Engineer: What is the target?

Analyst: A Chitinophaga enzyme of the catechol 2,3-dioxygenase-like lactoylglutathione lyase family, or possibly one domain of it. The site consists mostly of strands, with a few loop residues.

Engineer: The target's sequence is: MKLNHANLPVPDVPALRDFFVQYFHFTVLAAPAPDKFVVLRDDAGFILNLMQAKESPEESGYPRNFHIGFFVDTPEQVRAQYAALNAAGIRTGDMEELRRGGFSSVTFYCHAPGGLLVEVSSQS

The starting minibinder is: MSEEEIEELTFDASKFPFFWDDDEGKLYAVDMETGNIYVFELDKETGKFRLYYVDPDGKKILLKPNLTLEEVKERLR

Predicted complex (target, then binder):
């Protein structure tokens, strides 16, 4: 069993479409209502459905600690993504490296449009 | 698409994200495997829906006119 799709309510569908297409290697599979509903797919076939929030676009941020994450294969890929996002003016947190008990990780978070927190991490 | 394929066309929620656009009176169903777009559009004059497919060029291709709400629901699985 594999998690293979998510429906993500968002305040600004075009902004998040462009963010994921530009920086996270998604392509637009379908855009039936480009301002309200687009379907994105990544290289592994994961489907991210961006849907405009129905009730009120001003009503809100996500709950505290809500985020989505991307695991990448190597620390070098994490560093490359960090540099690319910072060069684009996307706000990031500090990159953290941990080594403990044969476990290792390199991780940072960034702020996607609309207050969505996105994690990028390499773990070994 | 043949008439038999149209009559048997159903939209399983495990394969098709749905989105209802209340302003436009449109229910979108998108095939997550292919990107094919299907629309149930409400005709406010009759209270019935038309089902159409949107091809990759954006052209609307009518599949079924004059569906009742119950007939629309029967196609949603």
């Amino acid at each position: 069993m594999k998690l293979n799709h998510a429906n993500l309510p968002v305040p600004d569908v075009p902004a998040l479409r462009d963010f994921f297409v530009q920086y996270f290697h998604f392509t637009v599979l379908a855009a039936p209502a480009p301002d309200k509903f687009v379907v994105l797919r990544d290289d592994a076939g994961f489907i991210l459905n961006l849907m405009q929030a129905k009730e009120s676009p001003e009503e809100s941020g996500y709950p505290r600690n809500f985020h989505i994450g991307f695991f990448v294969d190597t620390p070098e890929q994490v560093r490359a993504q960090y540099a690319a996002l910072n060069a684009a003016g996307i706000r990031t947190g500090d990159m953290e490296e941990l080594r403990r008990g044969g476990f290792s990780s390199v991780t940072f978070y960034c702020h996607a449009p609309g207050g969505l927190l996105v994690e990028v991490s390499s773990q070994s | 698409m043949s008439e038999e394929e149209i009559e048997e066309l159903t939209f399983d929620a495990s394969k098709f994200p749905f989105f209802w656009d209340d302003d436009e009176g449109k229910l979108y169903a998108v095939d997550m495997e292919t990107g094919n777009i299907y629309v149930f559009e409400l005709d406010k004059e009759t209270g019935k829906f038309r089902l159409y497919y949107v091809d990759p060029d954006g052209k609307k291709i009518l599949l079924k006119p004059n569906l009742t709400l119950e007939e629309v629901k029967e196609r949603l699985r």

How do they meet?

Analyst: All structures and outcomes here are model predictions, plausible but untested by experiment. Binder Pro17, Phe19, Tyr28 and Val30 surround target Phe37, with the latter two also reaching target Pro32. Binder Asp21 and Asp23 form salt bridges with target Lys36.

Engineer: If the binder's Phe19→His, Trp20→Lys, Tyr28→Leu and Val30→Tyr swaps were made, would you call it stronger or weaker?

Analyst: Much weaker, by prediction, with no reliable pose. Three residues against target Phe37 change size or polarity together, which may spoil the fit, but none can be singled out.

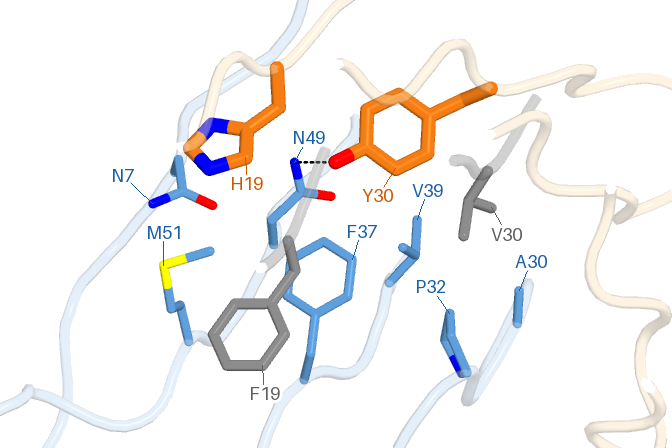
Val30→Tyr and Phe19→His near target Pro32, Phe37 and Met51, with old side chains gray, new ones orange and target residues blue. Here and below, any dashes link polar atoms that lie close in one sampled model; the description keeps to bonds found in a majority of the models.

Engineer: Is binding diminished with Tyr28→Phe, Met32→His, Glu33→Trp and Gly35→Lys?

Analyst: Yes, sharply, in the model, which cannot place this variant confidently. Binder Met32 originally rests on target His5 and Ile47, and binder Gly35 grazes target Leu29 and Ala30. Added bulk might crowd that edge.

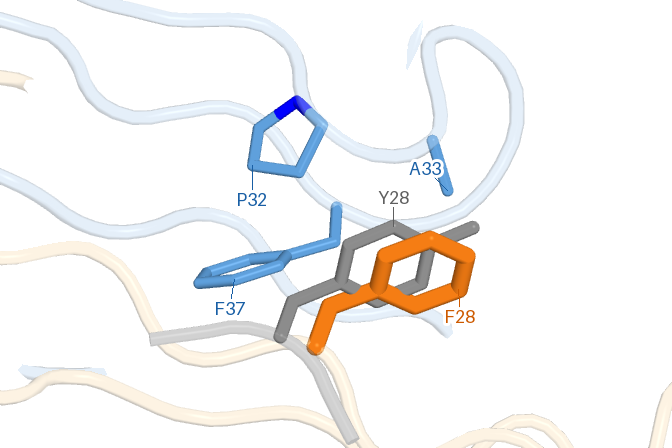
Tyr28→Phe beside target Pro32, Ala33 and Phe37.

Engineer: Does a variant with Phe19→Ala, Val30→Glu, Met32→Ala and Glu33→Lys outperform the starting design?

Analyst: No, it is predicted to underperform badly, with no settled pose. Two greasy side chains shrink, and a charge replaces the valine against target Pro32, Phe37 and Val39. Either change could be costly.

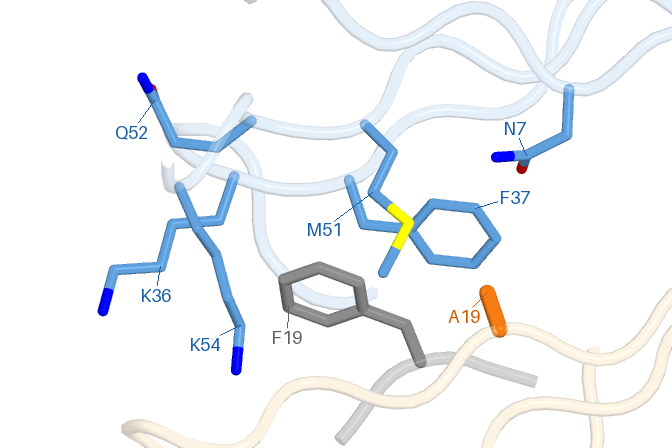
Phe19→Ala near target Lys36, Phe37 and Met51.

Engineer: What happens when the binder carries Phe19→Tyr, Tyr28→Lys, Met32→Arg and Glu33→Lys?

Analyst: Predicted binding deteriorates greatly, and the pose is uncertain. The added positive charge may sit poorly near target Lys36 and Arg41. The starting design remains the working design.

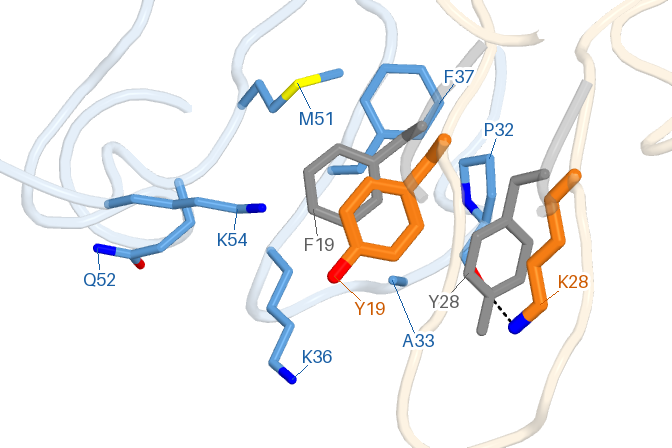
Phe19→Tyr and Tyr28→Lys near target Pro32, Lys36 and Phe37.

Engineer: How does Leu76→Val stack up against it?

Analyst: Ahead on predicted binding, so the swap stays. Neither side chain makes steady contact with the target, and the interface offers no explanation.

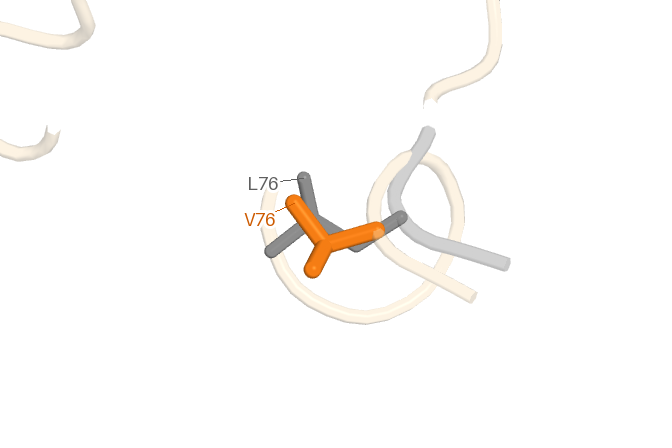
Leu76→Val, with no target residue close enough to draw.

Engineer: Suppose the next step introduces Pro17→Arg, Phe19→Met, Trp20→Asp and Asp22→Glu. What happens to binding?

Analyst: It is expected to weaken, so these are dropped. Binder Arg17 gains a hydrogen bond to target His5 but leaves target Phe37, and binder Met19 misses target Met51. Binder Asp23 also loses its salt bridge, and binder Met32 its contact with target His5. Those losses may outweigh the new bond.

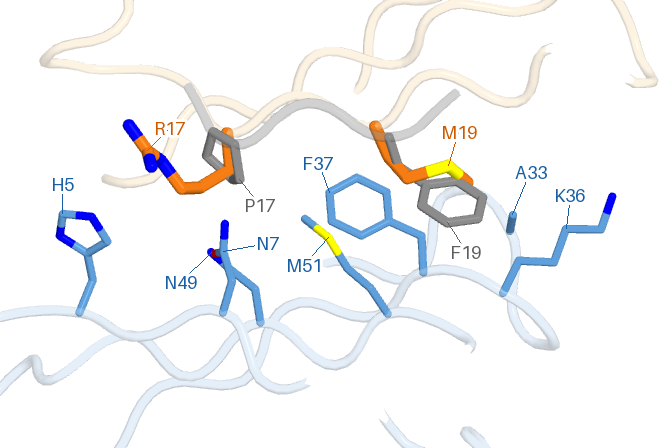
Pro17→Arg and Phe19→Met near target His5, Phe37, Asn49 and Met51.

Engineer: Would Phe18→Met make a stronger or weaker binder?

Analyst: Neither; it is predicted to be comparable and is not kept. The phenylalanine only brushes target Met51, and the methionine brushes that and target Phe37, suggesting a peripheral position.

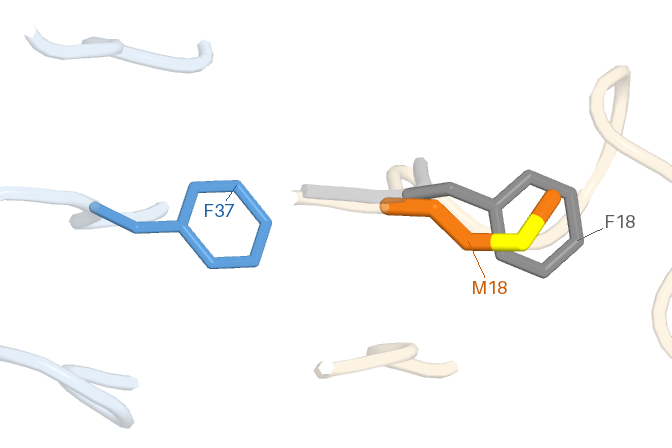
Phe18→Met near target Phe37.

Engineer: Is binding diminished with Pro17→Ala, Phe18→Met and Phe49→Leu together?

Analyst: No, the model has it enhanced, and all three join the working design. Binder Ala17 keeps target Phe37 but releases target Asn49, while binder Asp22 gains a salt bridge to target Lys54. Binder position 49 has no steady contact either way. Since Phe18→Met alone is neutral, the gain probably needs at least one of the other swaps.

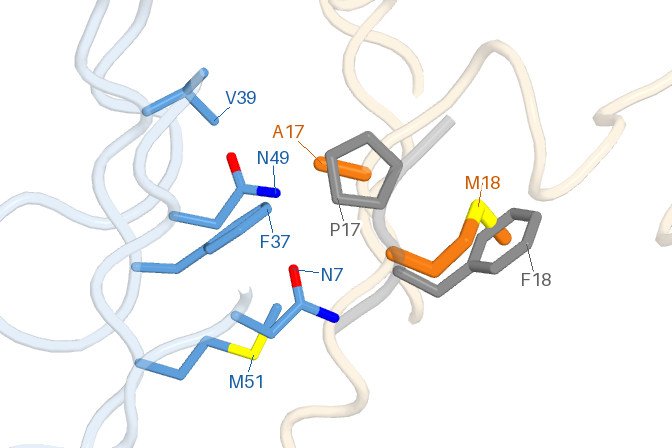
Pro17→Ala and Phe18→Met near target Phe37, Asn49 and Met51.

Engineer: Does Phe19→Trp outperform the working design?

Analyst: No, they are predicted to perform alike, so phenylalanine stays. Both rings lie against target Lys36, Phe37 and Met51. There seems to be room for a larger aromatic, but no reward for it.

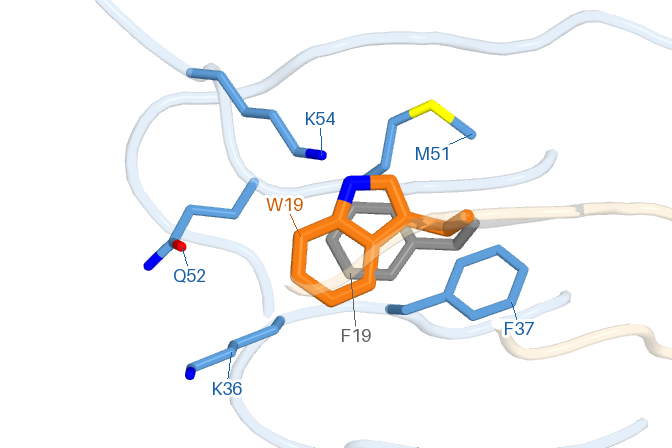
Phe19→Trp against target Lys36, Phe37 and Met51.

Engineer: What happens with Glu33→Lys, Ile37→Ser and Val39→Ala in the binder?

Analyst: Modelled binding stays level, and the set is not kept. Binder position 33 retains its backbone hydrogen bond to target Arg41 despite the charge reversal. Binder Ser37 loses target Ala30 but holds target Pro32, which binder Val54 now reaches too, perhaps compensating. Binder position 39 has no steady contact.

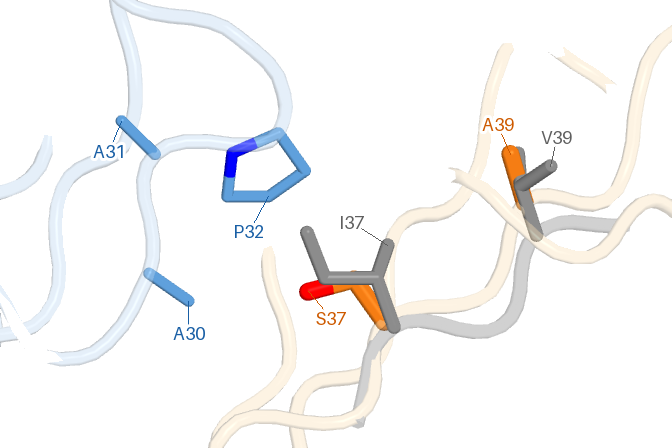
Ile37→Ser and Val39→Ala near target Ala30, Ala31 and Pro32.

Engineer: How does Tyr28→Arg stack up?

Analyst: Behind the working design, by prediction. Arginine still contacts target Pro32, Ala33 and Phe37 and adds a hydrogen bond to that proline's backbone, while binder Glu24 gains a salt bridge to target Lys36. I infer that a flat ring suits this nonpolar patch better than a flexible, charged chain.

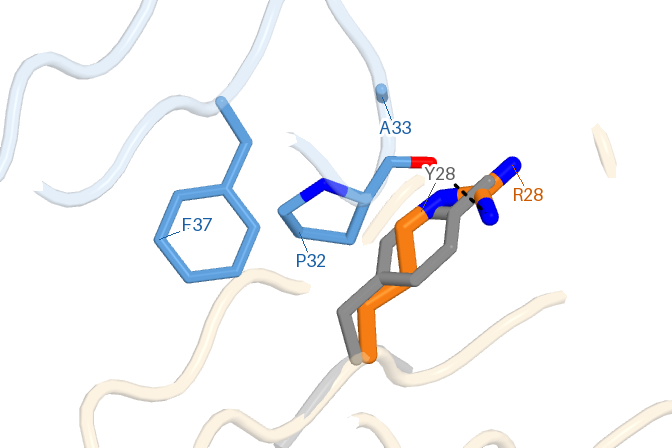
Tyr28→Arg beside target Pro32, Ala33 and Phe37.

Engineer: Suppose Trp20→Tyr, Asp21→Ser and Glu24→Leu were introduced.

Analyst: Predicted binding would weaken greatly, leaving no dependable pose. Binder Asp21 pairs with target Lys36, whereas binder Glu24 only grazes it and binder Trp20 only grazes target Lys54. Losing the salt bridge is a plausible cause, though it is not isolated.

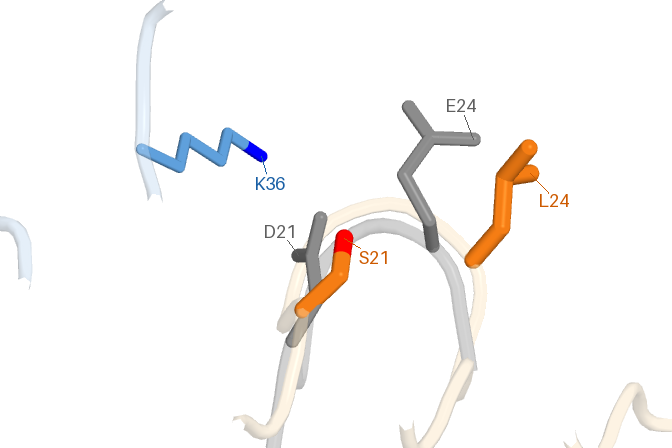
Asp21→Ser and Glu24→Leu near target Lys36, with the variant laid onto the earlier design's pose.

Engineer: Would you call Phe19→Asp stronger or weaker?

Analyst: Weaker, in the model. The aspartate still touches target Phe37 and Met51 and pairs with target Lys54, but binder Asp22 loses its own bridge to that lysine. Binder positions 19 and 21 also stop packing against target Lys36. The swap appears to give up an aromatic surface merely to relocate a salt bridge.

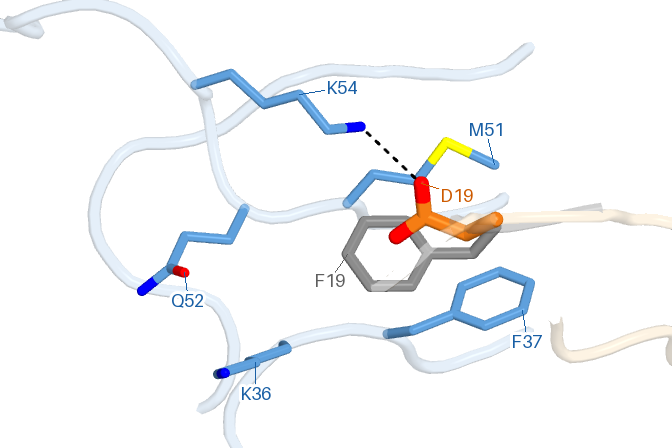
Phe19→Asp near target Lys36, Phe37, Met51 and Lys54.

Engineer: Is binding diminished with Asp21→Asn, Glu24→Asn and Val30→Thr?

Analyst: Yes, the predicted drop is large, and no convincing pose emerges. The shapes are similar, but two negative charges near target Lys36 vanish, and a hydroxyl replaces a methyl at a nonpolar contact. Either could be responsible.

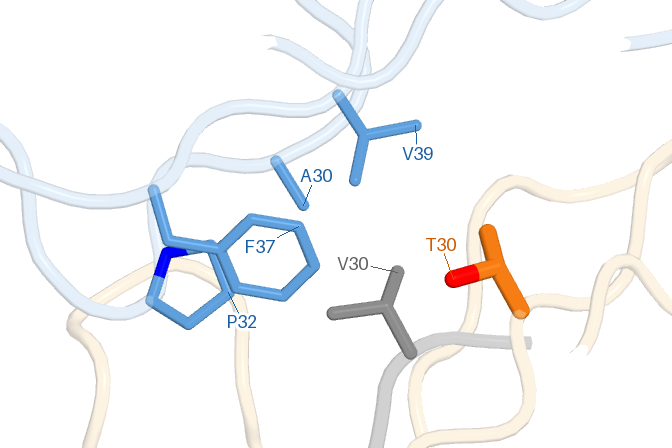
Val30→Thr near target Ala30, Pro32, Phe37 and Val39.

Engineer: Does the Phe19→Ala, Val30→Leu and Gly35→Ala variant outperform the working design?

Analyst: No, it falls far short in the model and cannot be placed reliably. It removes the ring against target Phe37 and Met51 while enlarging two residues beside target Ala30, so lost packing and crowding are both possible.

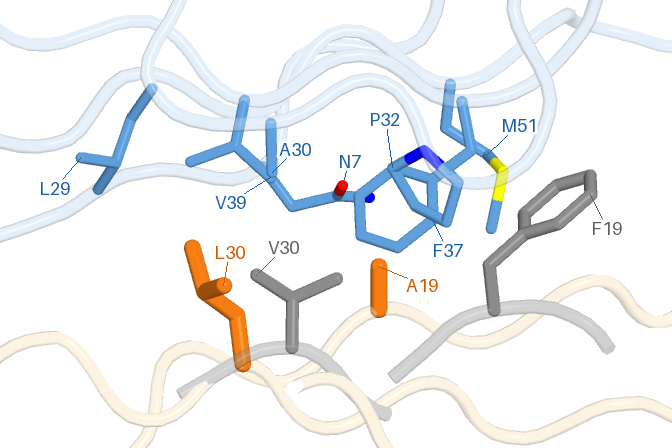
Val30→Leu and Phe19→Ala near target Ala30, Phe37, Val39 and Met51.

Engineer: What happens when the binder carries Glu33→Asp?

Analyst: Binding is expected to stay level, so the working design is unchanged. The hydrogen bond to target Arg41 persists, and because it uses the backbone, side-chain length probably matters little.

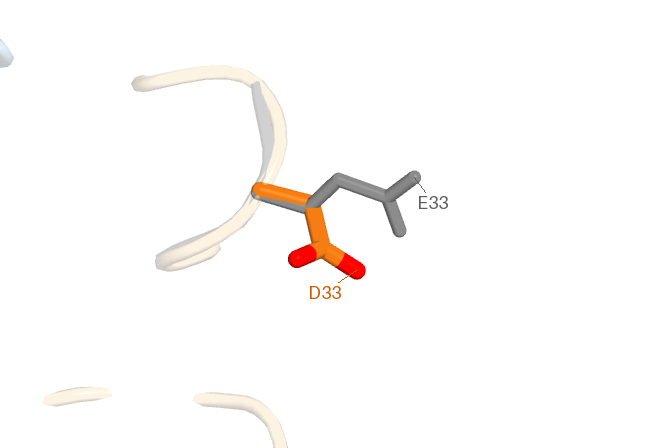
Glu33→Asp, with no target residue near enough to show.

Engineer: How does a step with Trp20→Glu, Glu33→Lys, Ile37→Ser and Asp57→Lys stack up?

Analyst: Ahead on predicted binding, and all four are kept. Binder position 20 goes from grazing target Lys54 to forming a backbone hydrogen bond with it, while binder Lys33 now only brushes target Arg41. Binder Ser37 again gives up target Ala30 as binder Val54 reaches target Pro32. Binder position 57 has no steady contact. The swaps at 33 and 37 belong to an earlier neutral set, which hints at the other two without isolating either.

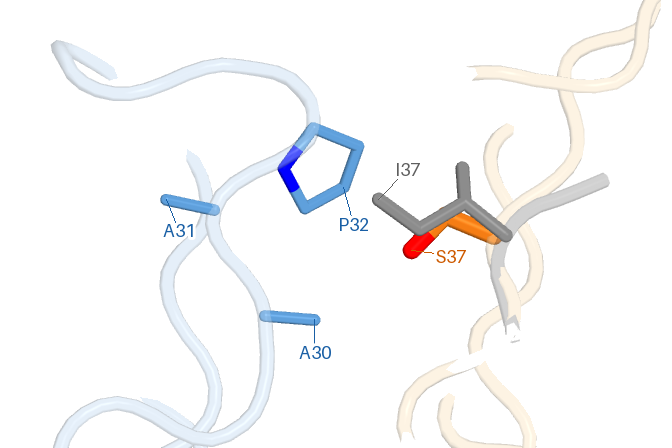
Ile37→Ser near target Ala30, Ala31 and Pro32.

Engineer: Which design is best overall?

Analyst: That one, predicted to bind far better than the start, with a confidently modelled interface. It carries Pro17→Ala, Phe18→Met, Trp20→Glu, Glu33→Lys, Ile37→Ser, Phe49→Leu, Asp57→Lys and Leu76→Val.

Its sequence is: MSEEEIEELTFDASKFAMFEDDDEGKLYAVDMKTGNSYVFELDKETGKLRLYYVDPKGKKILLKPNLTLEEVKERVR

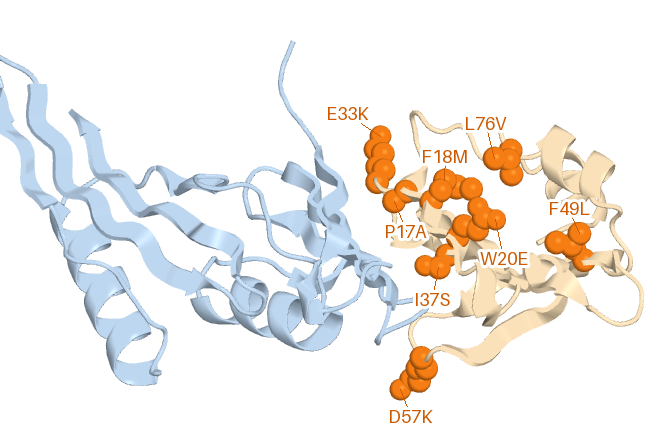
The final complex, with the target pale blue, the binder pale orange and side chains that differ from the start as orange spheres.

Engineer: So what does this target want from a binder?

Analyst: The predictions favor nonpolar cover for target Phe37 and Pro32: phenylalanine or tryptophan at binder position 19, tyrosine at 28 and valine at 30. Binder Met32 extends that cover to target His5 and Ile47. Alongside, the favored design has acidic binder residues at 20 to 22, with Asp21 pairing with target Lys36 and Asp22 with target Lys54. The case for binder Val30, Met32 and these acids rests on contacts and grouped swaps, so it is less certain.

Small side chains are accommodated at binder positions 17 and 37, and 33 accepts either charge. The predictions argue against trading the rings at binder 19 and 28 for charged residues, even when a new polar bond forms, and against stripping the negative charge facing target Lys36.